The target was the RNA 2',3'-cyclic phosphodiesterase of Coxiella burnetii.

Target sequence: MKKIHSRIRTFIAVPLFPAERDQLQTAIKPLIKQWTHLRWLPPENWHLTLRFLGDVTPEALEILRQATAKEAKETIKFKININKIDTFPPEKLRLLVAYIERQEHLSQLFFNLDQAAEKAGLAREERLFLPHITLAKSRRPIRHFDPLDCDLSIHAEELVIFESRPTNDGSQYVPLYKFQFSLH

Starting minibinder sequence: MTIKEELQEEFDDLAFDHDIDEENPESEEILSIIKDINYLLNSDDEKIIEDVREKLKELKEMLQ

All structures and binding outcomes here were predicted by computation, and none was measured.

## Variant 1: a charge on helix 2

The substitution N38->D left predicted affinity essentially unchanged. In the binder's second helix, N38 had hydrogen-bonded to target K92, and the aspartate turned that contact into a salt bridge, while binder E26 stopped packing against target R9. Exposed ion pairs often gain little over hydrogen bonds because water competes for both charges, which may have applied here. The starting design remained the incumbent.

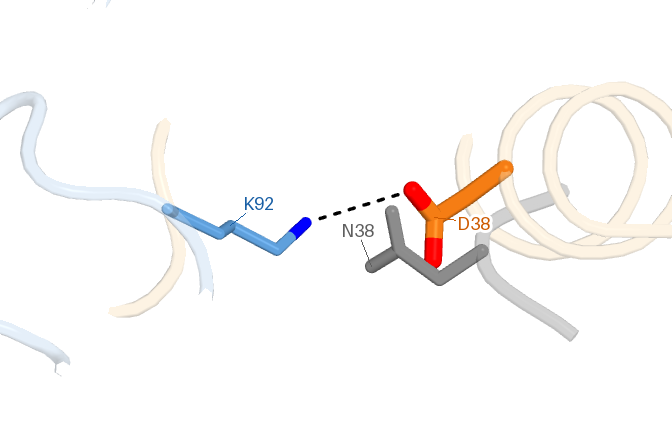
N38->D beside target K92, with the old side chain in gray, the new one in orange and the target in blue. These views use one predicted model apiece and draw its polar contacts as dashes; some don't hold up in repeat predictions, and the text doesn't count them.

## Variant 2: both helices and the loop

With D12->V, E22->D, E23->F and N38->Q together, predicted affinity fell sharply. In the incumbent, D12 on helix 1 formed a salt bridge with target R94, and N38 reached target K92. In the loop between the helices, E22 made a backbone hydrogen bond to target R127 and E23 lay against target F88. The variant could not be placed reliably, so its contacts were unknown. Removing acids from a binder facing so basic a surface was a plausible cost, but no single substitution could be blamed, and none was kept.

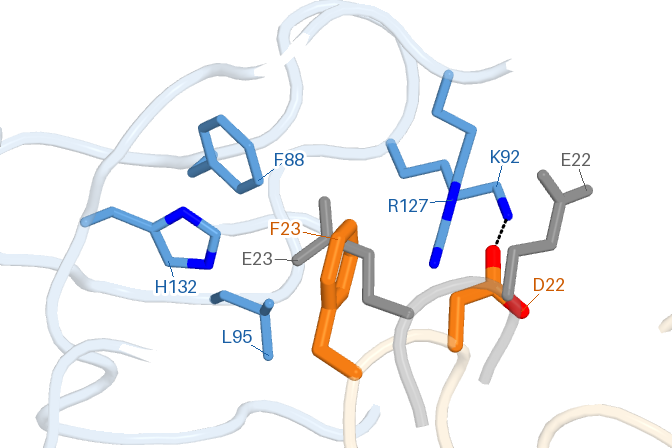
E23->F and E22->D, with target F88, K92, L95, R127 and H132.

## Variant 3: glycine, tyrosine and proline

Combining D13->G, F16->Y and E23->P caused a large fall in predicted affinity. On helix 1, D13 had paired with target R139 and R140, while F16 nestled among target R39, K137, S138 and R139. No dependable binding mode emerged for the variant. Glycine removed a charge and may have loosened the helix, tyrosine added a hydroxyl to accommodate, and proline constrained the loop where it had met target F88. Any of these could have mattered, and the starting design stayed.

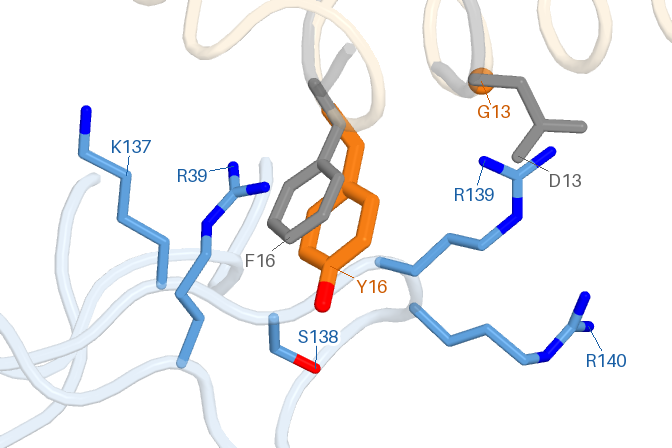
F16->Y and D13->G, with target R39 and K137 through R140.

## Variant 4: positions 12, 23 and 26

Predicted affinity rose with D12->Y, E23->D and E26->W. Binder Y12 exchanged the salt bridge to target R94 for packing against R94, R140 and P141. The shorter acid, D23, left target F88 to rest against target L95 and H132, hydrogen-bonding to H132 and T134. Binder W26 kept the packing on target R9 without the salt bridge, and made a main-chain hydrogen bond to the backbone of target D55. Binder D21 also gained contact with target L95.

Closer packing and new hydrogen bonds seem to have outweighed the lost ion pairs, though the credit belonged to the set. All three substitutions went forward in the new incumbent.

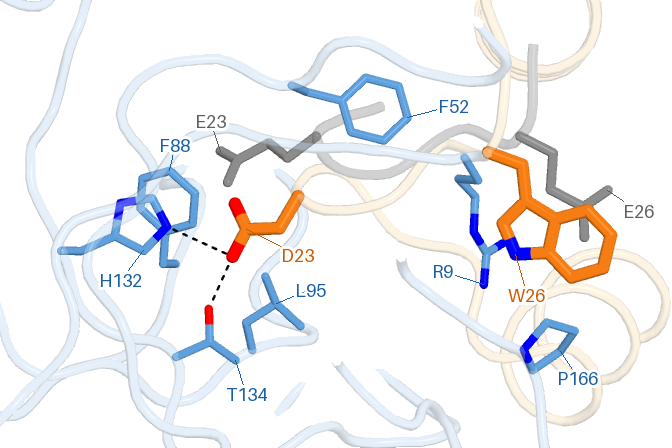
E23->D and E26->W, with target R9, F52, F88, L95, H132 and T134.

## Variant 5: positions 12, 15 and 20

Y12->R, A15->V and I20->L sent predicted affinity steeply down. Where the tyrosine had packed, R12 placed a positive charge near target R94 and R140, although it did lean on target R139. Binder A15 and I20 had only grazed target R94, and their replacements found no lasting contact. Binder E22 gained a salt bridge to target K92, but target R140 lost its packing with binder E9 and its salt bridge with binder D13. Repulsion within this arginine cluster was the likeliest explanation, and the variant was dropped.

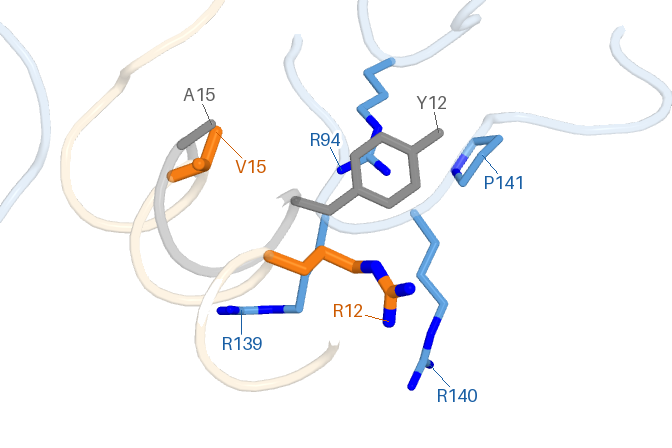
Y12->R and A15->V, with target R94, R139, R140 and P141.

## Variant 6: acids in and beside the loop

The set D17->T, E22->D and D23->E lowered predicted affinity greatly. Binder T17 lost the salt bridge to target R139 and merely brushed target R39. D22 retained contact with target K92 but not P89, and the backbone hydrogen bond to target R127 passed to binder E23. That glutamate returned to target F88, giving up the hydrogen bonds to target H132 and T134. Packing of binder Y12 on target R140 and binder D21 on target L95 also disappeared. The loop appeared sensitive to side-chain length, though the missing charge at position 17 could have contributed too. The incumbent held.

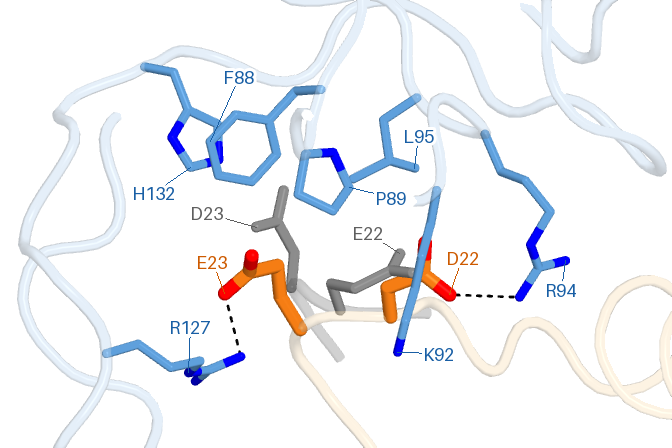
D23->E and E22->D, with target F88, P89, K92, L95, R127 and H132.

## Variant 7: alanine at position 19

On its own, D19->A produced a large drop in predicted affinity. This loop aspartate had formed salt bridges with target R39 and K137, packed against target G170 and hydrogen-bonded to target S171. Alanine could supply neither the charge nor the side-chain hydrogen bonds, and the model no longer settled on a trustworthy complex. As an isolated change, it pointed to D19 as an anchor, and the aspartate was retained.

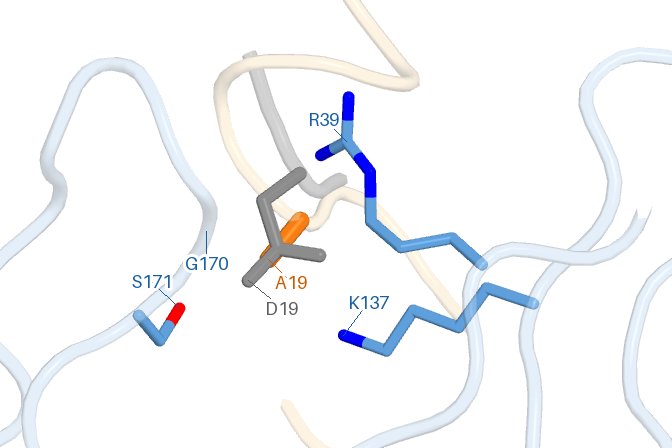
D19->A, with target R39, K137, G170 and S171.

## Variant 8: helix 1 and position 23

Predicted affinity fell far below the incumbent's with E9->Q, A15->K, F16->L and D23->Q. The variant had no reliable docked position, leaving only the old contacts to reason from. The glutamines neutralized acids that had engaged target R140, H132 and T134, the lysine added positive charge near target R94, and the leucine removed the ring beside target R39. Their separate costs could not be resolved, and all were discarded.

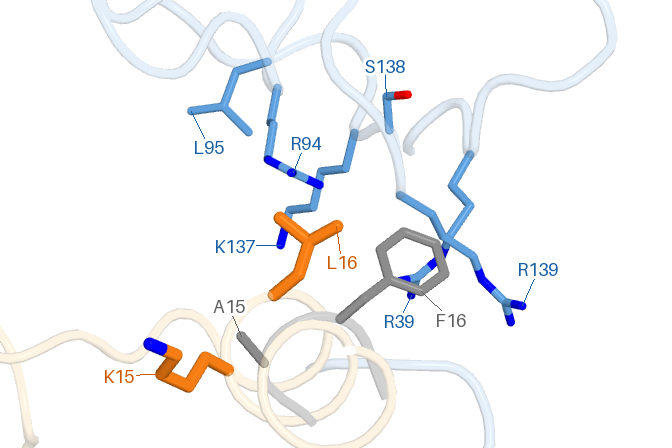
F16->L and A15->K, with target R39, R94, L95 and K137 through R139.

## Variant 9: positions 9, 22, 25 and 27

E9->S, E22->A, P25->E and S27->I brought a steep fall in predicted affinity. Binder E9 had paired with target R140, E22 had touched target P89, K92 and R127, and P25 had rested on target F52. Binder S27 had only skimmed target F52 and D55. The new arrangement was too uncertain to read. Losing the proline's rigidity and the side-chain contacts at position 22 may have unsettled the loop, and the incumbent stood.

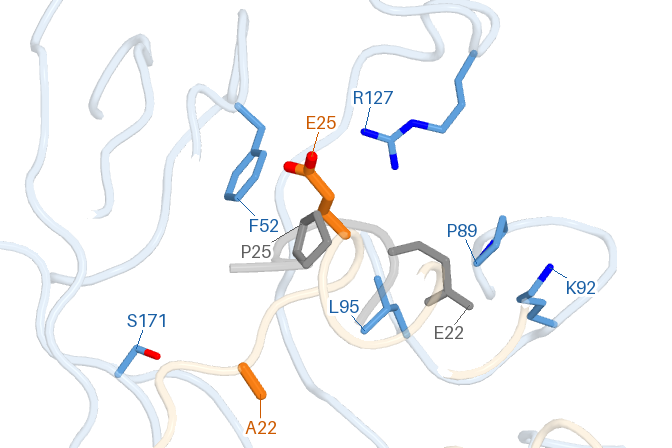
E22->A and P25->E laid onto the incumbent's pose, with target F52, P89, K92 and R127.

## Variant 10: a shorter acid at position 9

After E9->D, predicted affinity stayed about level. Like the glutamate, the aspartate packed against target R140 and formed a salt bridge with it. Binder Y12 gained a backbone hydrogen bond to target R94, while binder D23 lost its packing on target H132. The flexible arginine presumably accommodated either length of acid. The substitution was not adopted.

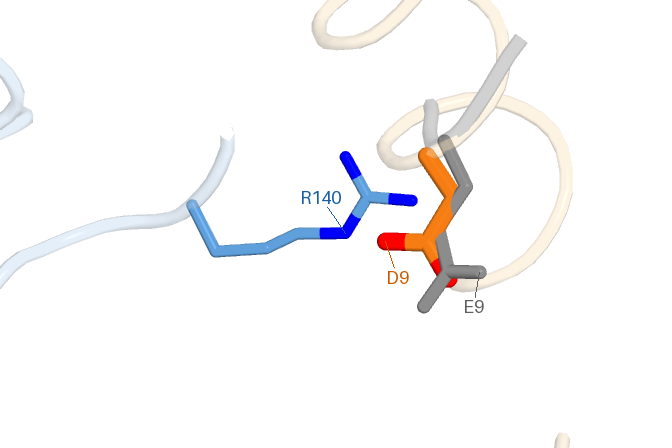
E9->D beside target R140.

## Variant 11: an acid at position 16

F16->E alone cut predicted affinity severely. The phenylalanine had made a backbone hydrogen bond to target R39 and packed among target R39, K137, S138 and R139, whereas the glutamate yielded no credible complex. An acid might look suitable among those basic residues, but arginine and lysine also have long hydrocarbon stems, and this site apparently favored a ring lying against them. F16 stayed.

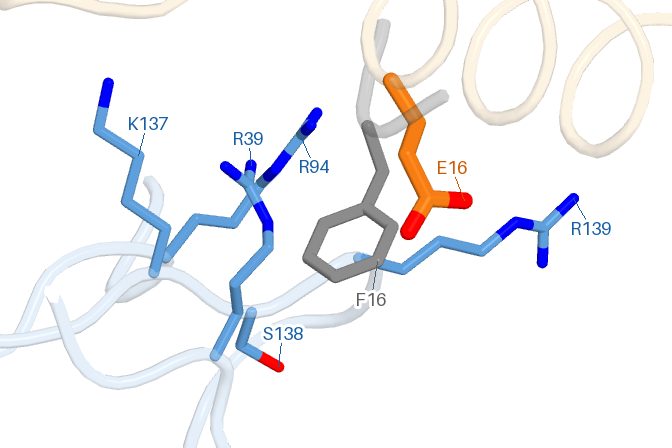
F16->E, with target R39, R94, K137, S138 and R139.

## Variant 12: positions 16, 25 and 27

With F16->W, P25->R and S27->G, predicted affinity fell. Binder W16 preserved the phenylalanine's contacts, R25 stayed on target F52 and added hydrogen bonds to target H47 and T49, and G27 hardly reached target D55. Elsewhere, binder E22 paired with target R94 and binder I30 met target I4. However, binder D17 lost its salt bridge to target R139, and D23 its packing on target L95 and H132. The added contacts seemingly did not repay the disturbance to existing ones, and the incumbent was kept.

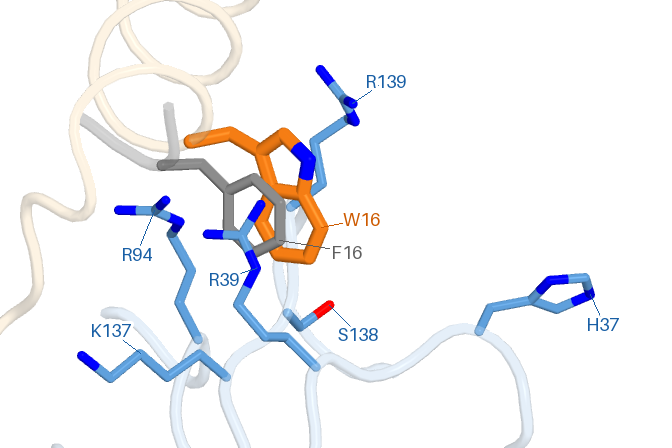
F16->W, with target H37, R39, R94 and K137 through R139.

## Variant 13: four acidic positions

Replacing four acids through D13->Y, D17->N, D21->K and E22->Y drove predicted affinity far down. Binder D13 and D17 had both paired with target R139, D21 with target K137, and E22 had packed beside target K92. No convincing placement was found for the variant. It probably lost charge complementarity along this basic surface, with K21 putting a lysine where an acid had faced one. Nothing was carried forward.

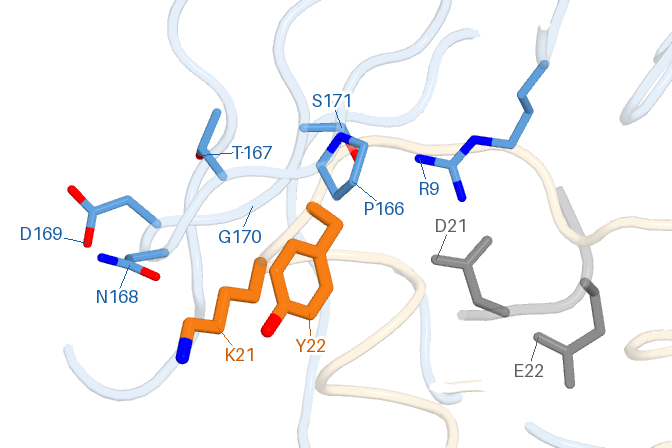
E22->Y and D21->K laid onto the incumbent's pose, with target R9 and P166 through S171.

## Variant 14: methionine at position 28

E28->M made no appreciable difference to predicted affinity. At the start of helix 2, a hydrogen bond to the backbone of target A123 gave way to packing on target F52. Meanwhile binder K35 came near the like-charged target R127, and binder D21, E22 and D23 lost packing on target L95, K92 and H132, respectively. The gain and losses may have cancelled, and E28 remained.

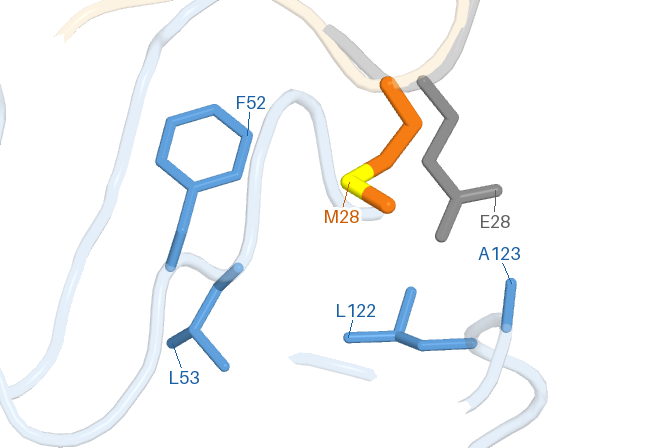
E28->M, with target F52, L53, L122 and A123.

## Variant 15: positions 9, 16 and 26

A large fall in predicted affinity followed E9->Y, F16->E and W26->Q. The substitutions removed the acid facing target R140 and the rings lying against target R39 and R9, and the resulting complex was too uncertain to interpret. Because F16->E had been so damaging alone, it could account for the result, which said little about the other two positions. The incumbent was unchanged.

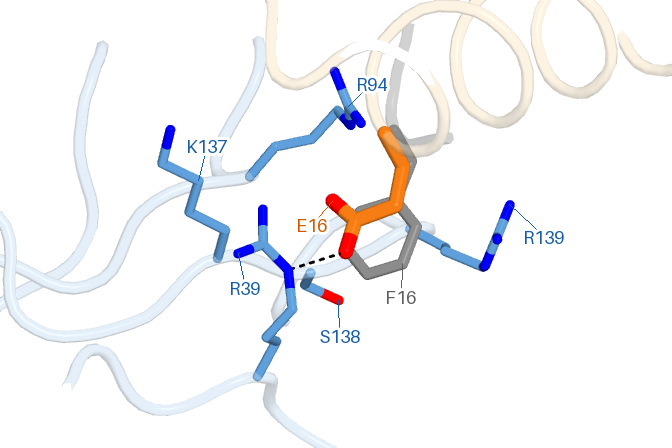
F16->E in this variant, with target R39, R94 and K137 through R139.

## Variant 16: positions 9, 22, 26 and 38

Together, E9->L, E22->D, W26->G and N38->D raised predicted affinity. Binder L9 kept the packing on target R140 without a salt bridge. D22 retained contact with target P89 and the backbone hydrogen bond to target R127, and now formed a salt bridge with target K92. Binder D38 paired with that same lysine, which N38 had scarcely reached in the incumbent. G26 gave up the tryptophan's packing and backbone hydrogen bond, only grazing target R9, F52 and G54. Packing of binder Y12 on target R140 and binder D23 on target H132 was also lost.

Gathering acids around target K92 may have supplied the gain. Yet N38->D alone had been neutral and E22->D had appeared in two unfavorable sets, so any benefit probably depended on context. All four substitutions entered the new incumbent.

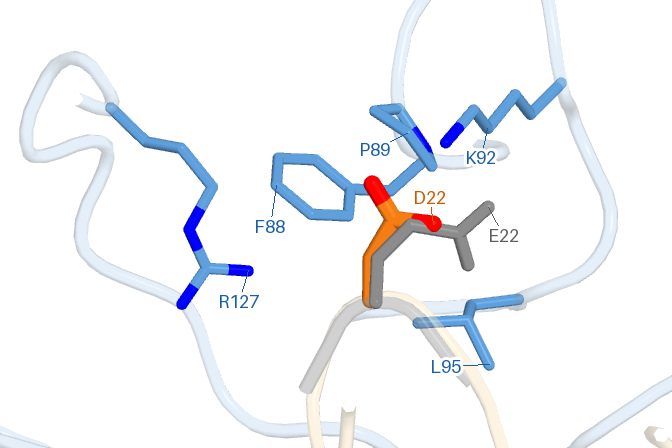
E22->D, with target F88, P89, K92, L95 and R127.

## Variant 17: alanine at position 31

Predicted affinity rose with L31->A. Neither side chain at this helix 2 position made a persistent contact with the target, so the contacts did not explain the gain. An indirect effect on how the helix supported the loop was conceivable, but only a guess. The variant became the incumbent.

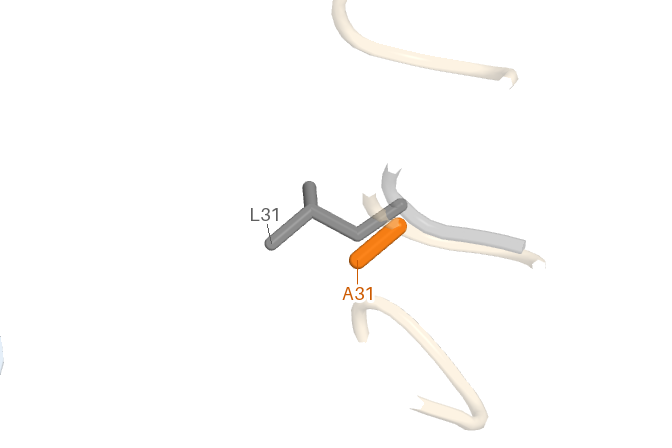
L31->A, with no target residue near enough to be drawn.

## The resulting design and the target's preferences

Variant 17 was the best design overall, with a confidently modelled interface and predicted affinity far above the start. Its net substitutions were E9->L, D12->Y, E22->D, E23->D, E26->G, L31->A and N38->D.

Final sequence: MTIKEELQLEFYDLAFDHDIDDDNPGSEEIASIIKDIDYLLNSDDEKIIEDVREKLKELKEMLQ

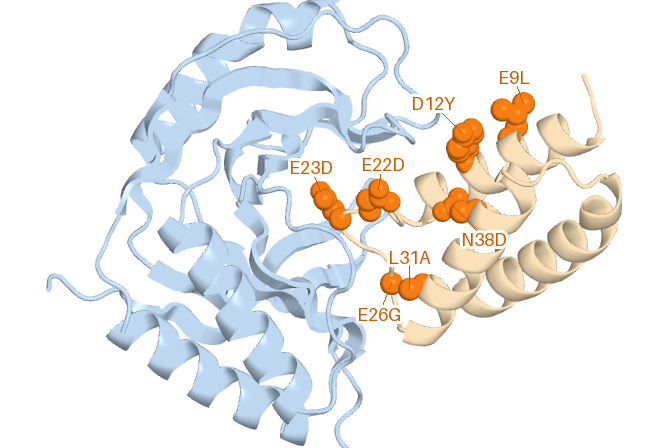
The final complex, with the target in pale blue, the binder in pale orange and side chains that differ from the start as orange spheres.

The predictions favored an acidic binder with well-placed aromatic rings against this arginine- and lysine-rich surface. The clearest evidence, from single substitutions, supported phenylalanine at binder position 16, packed between target R39 and K137 through R139, and aspartate at 19, engaging target R39, K137 and S171.

Grouped substitutions suggested the rest of the pattern. Binder aspartates at 13 and 17 served the target's R139 and R140 patch, at 21 target K137, at 22 and 38 target K92, and at 23 target H132 and T134. Tyrosine at 12 packed against target R94 and P141, and proline at 25 against target F52. Position 9 accepted either acid or leucine, position 26 did not require a large side chain, and alanine was preferred to leucine at 31 without a steady target contact.

The predictions disfavored replacing the binder's F16 with an acid or trimming D19 to alanine. With less certainty about the individual substitutions, they also disfavored stripping several acids from helix 1 and the loop, lengthening D23, and placing positive side chains near target R94, K137 or R140.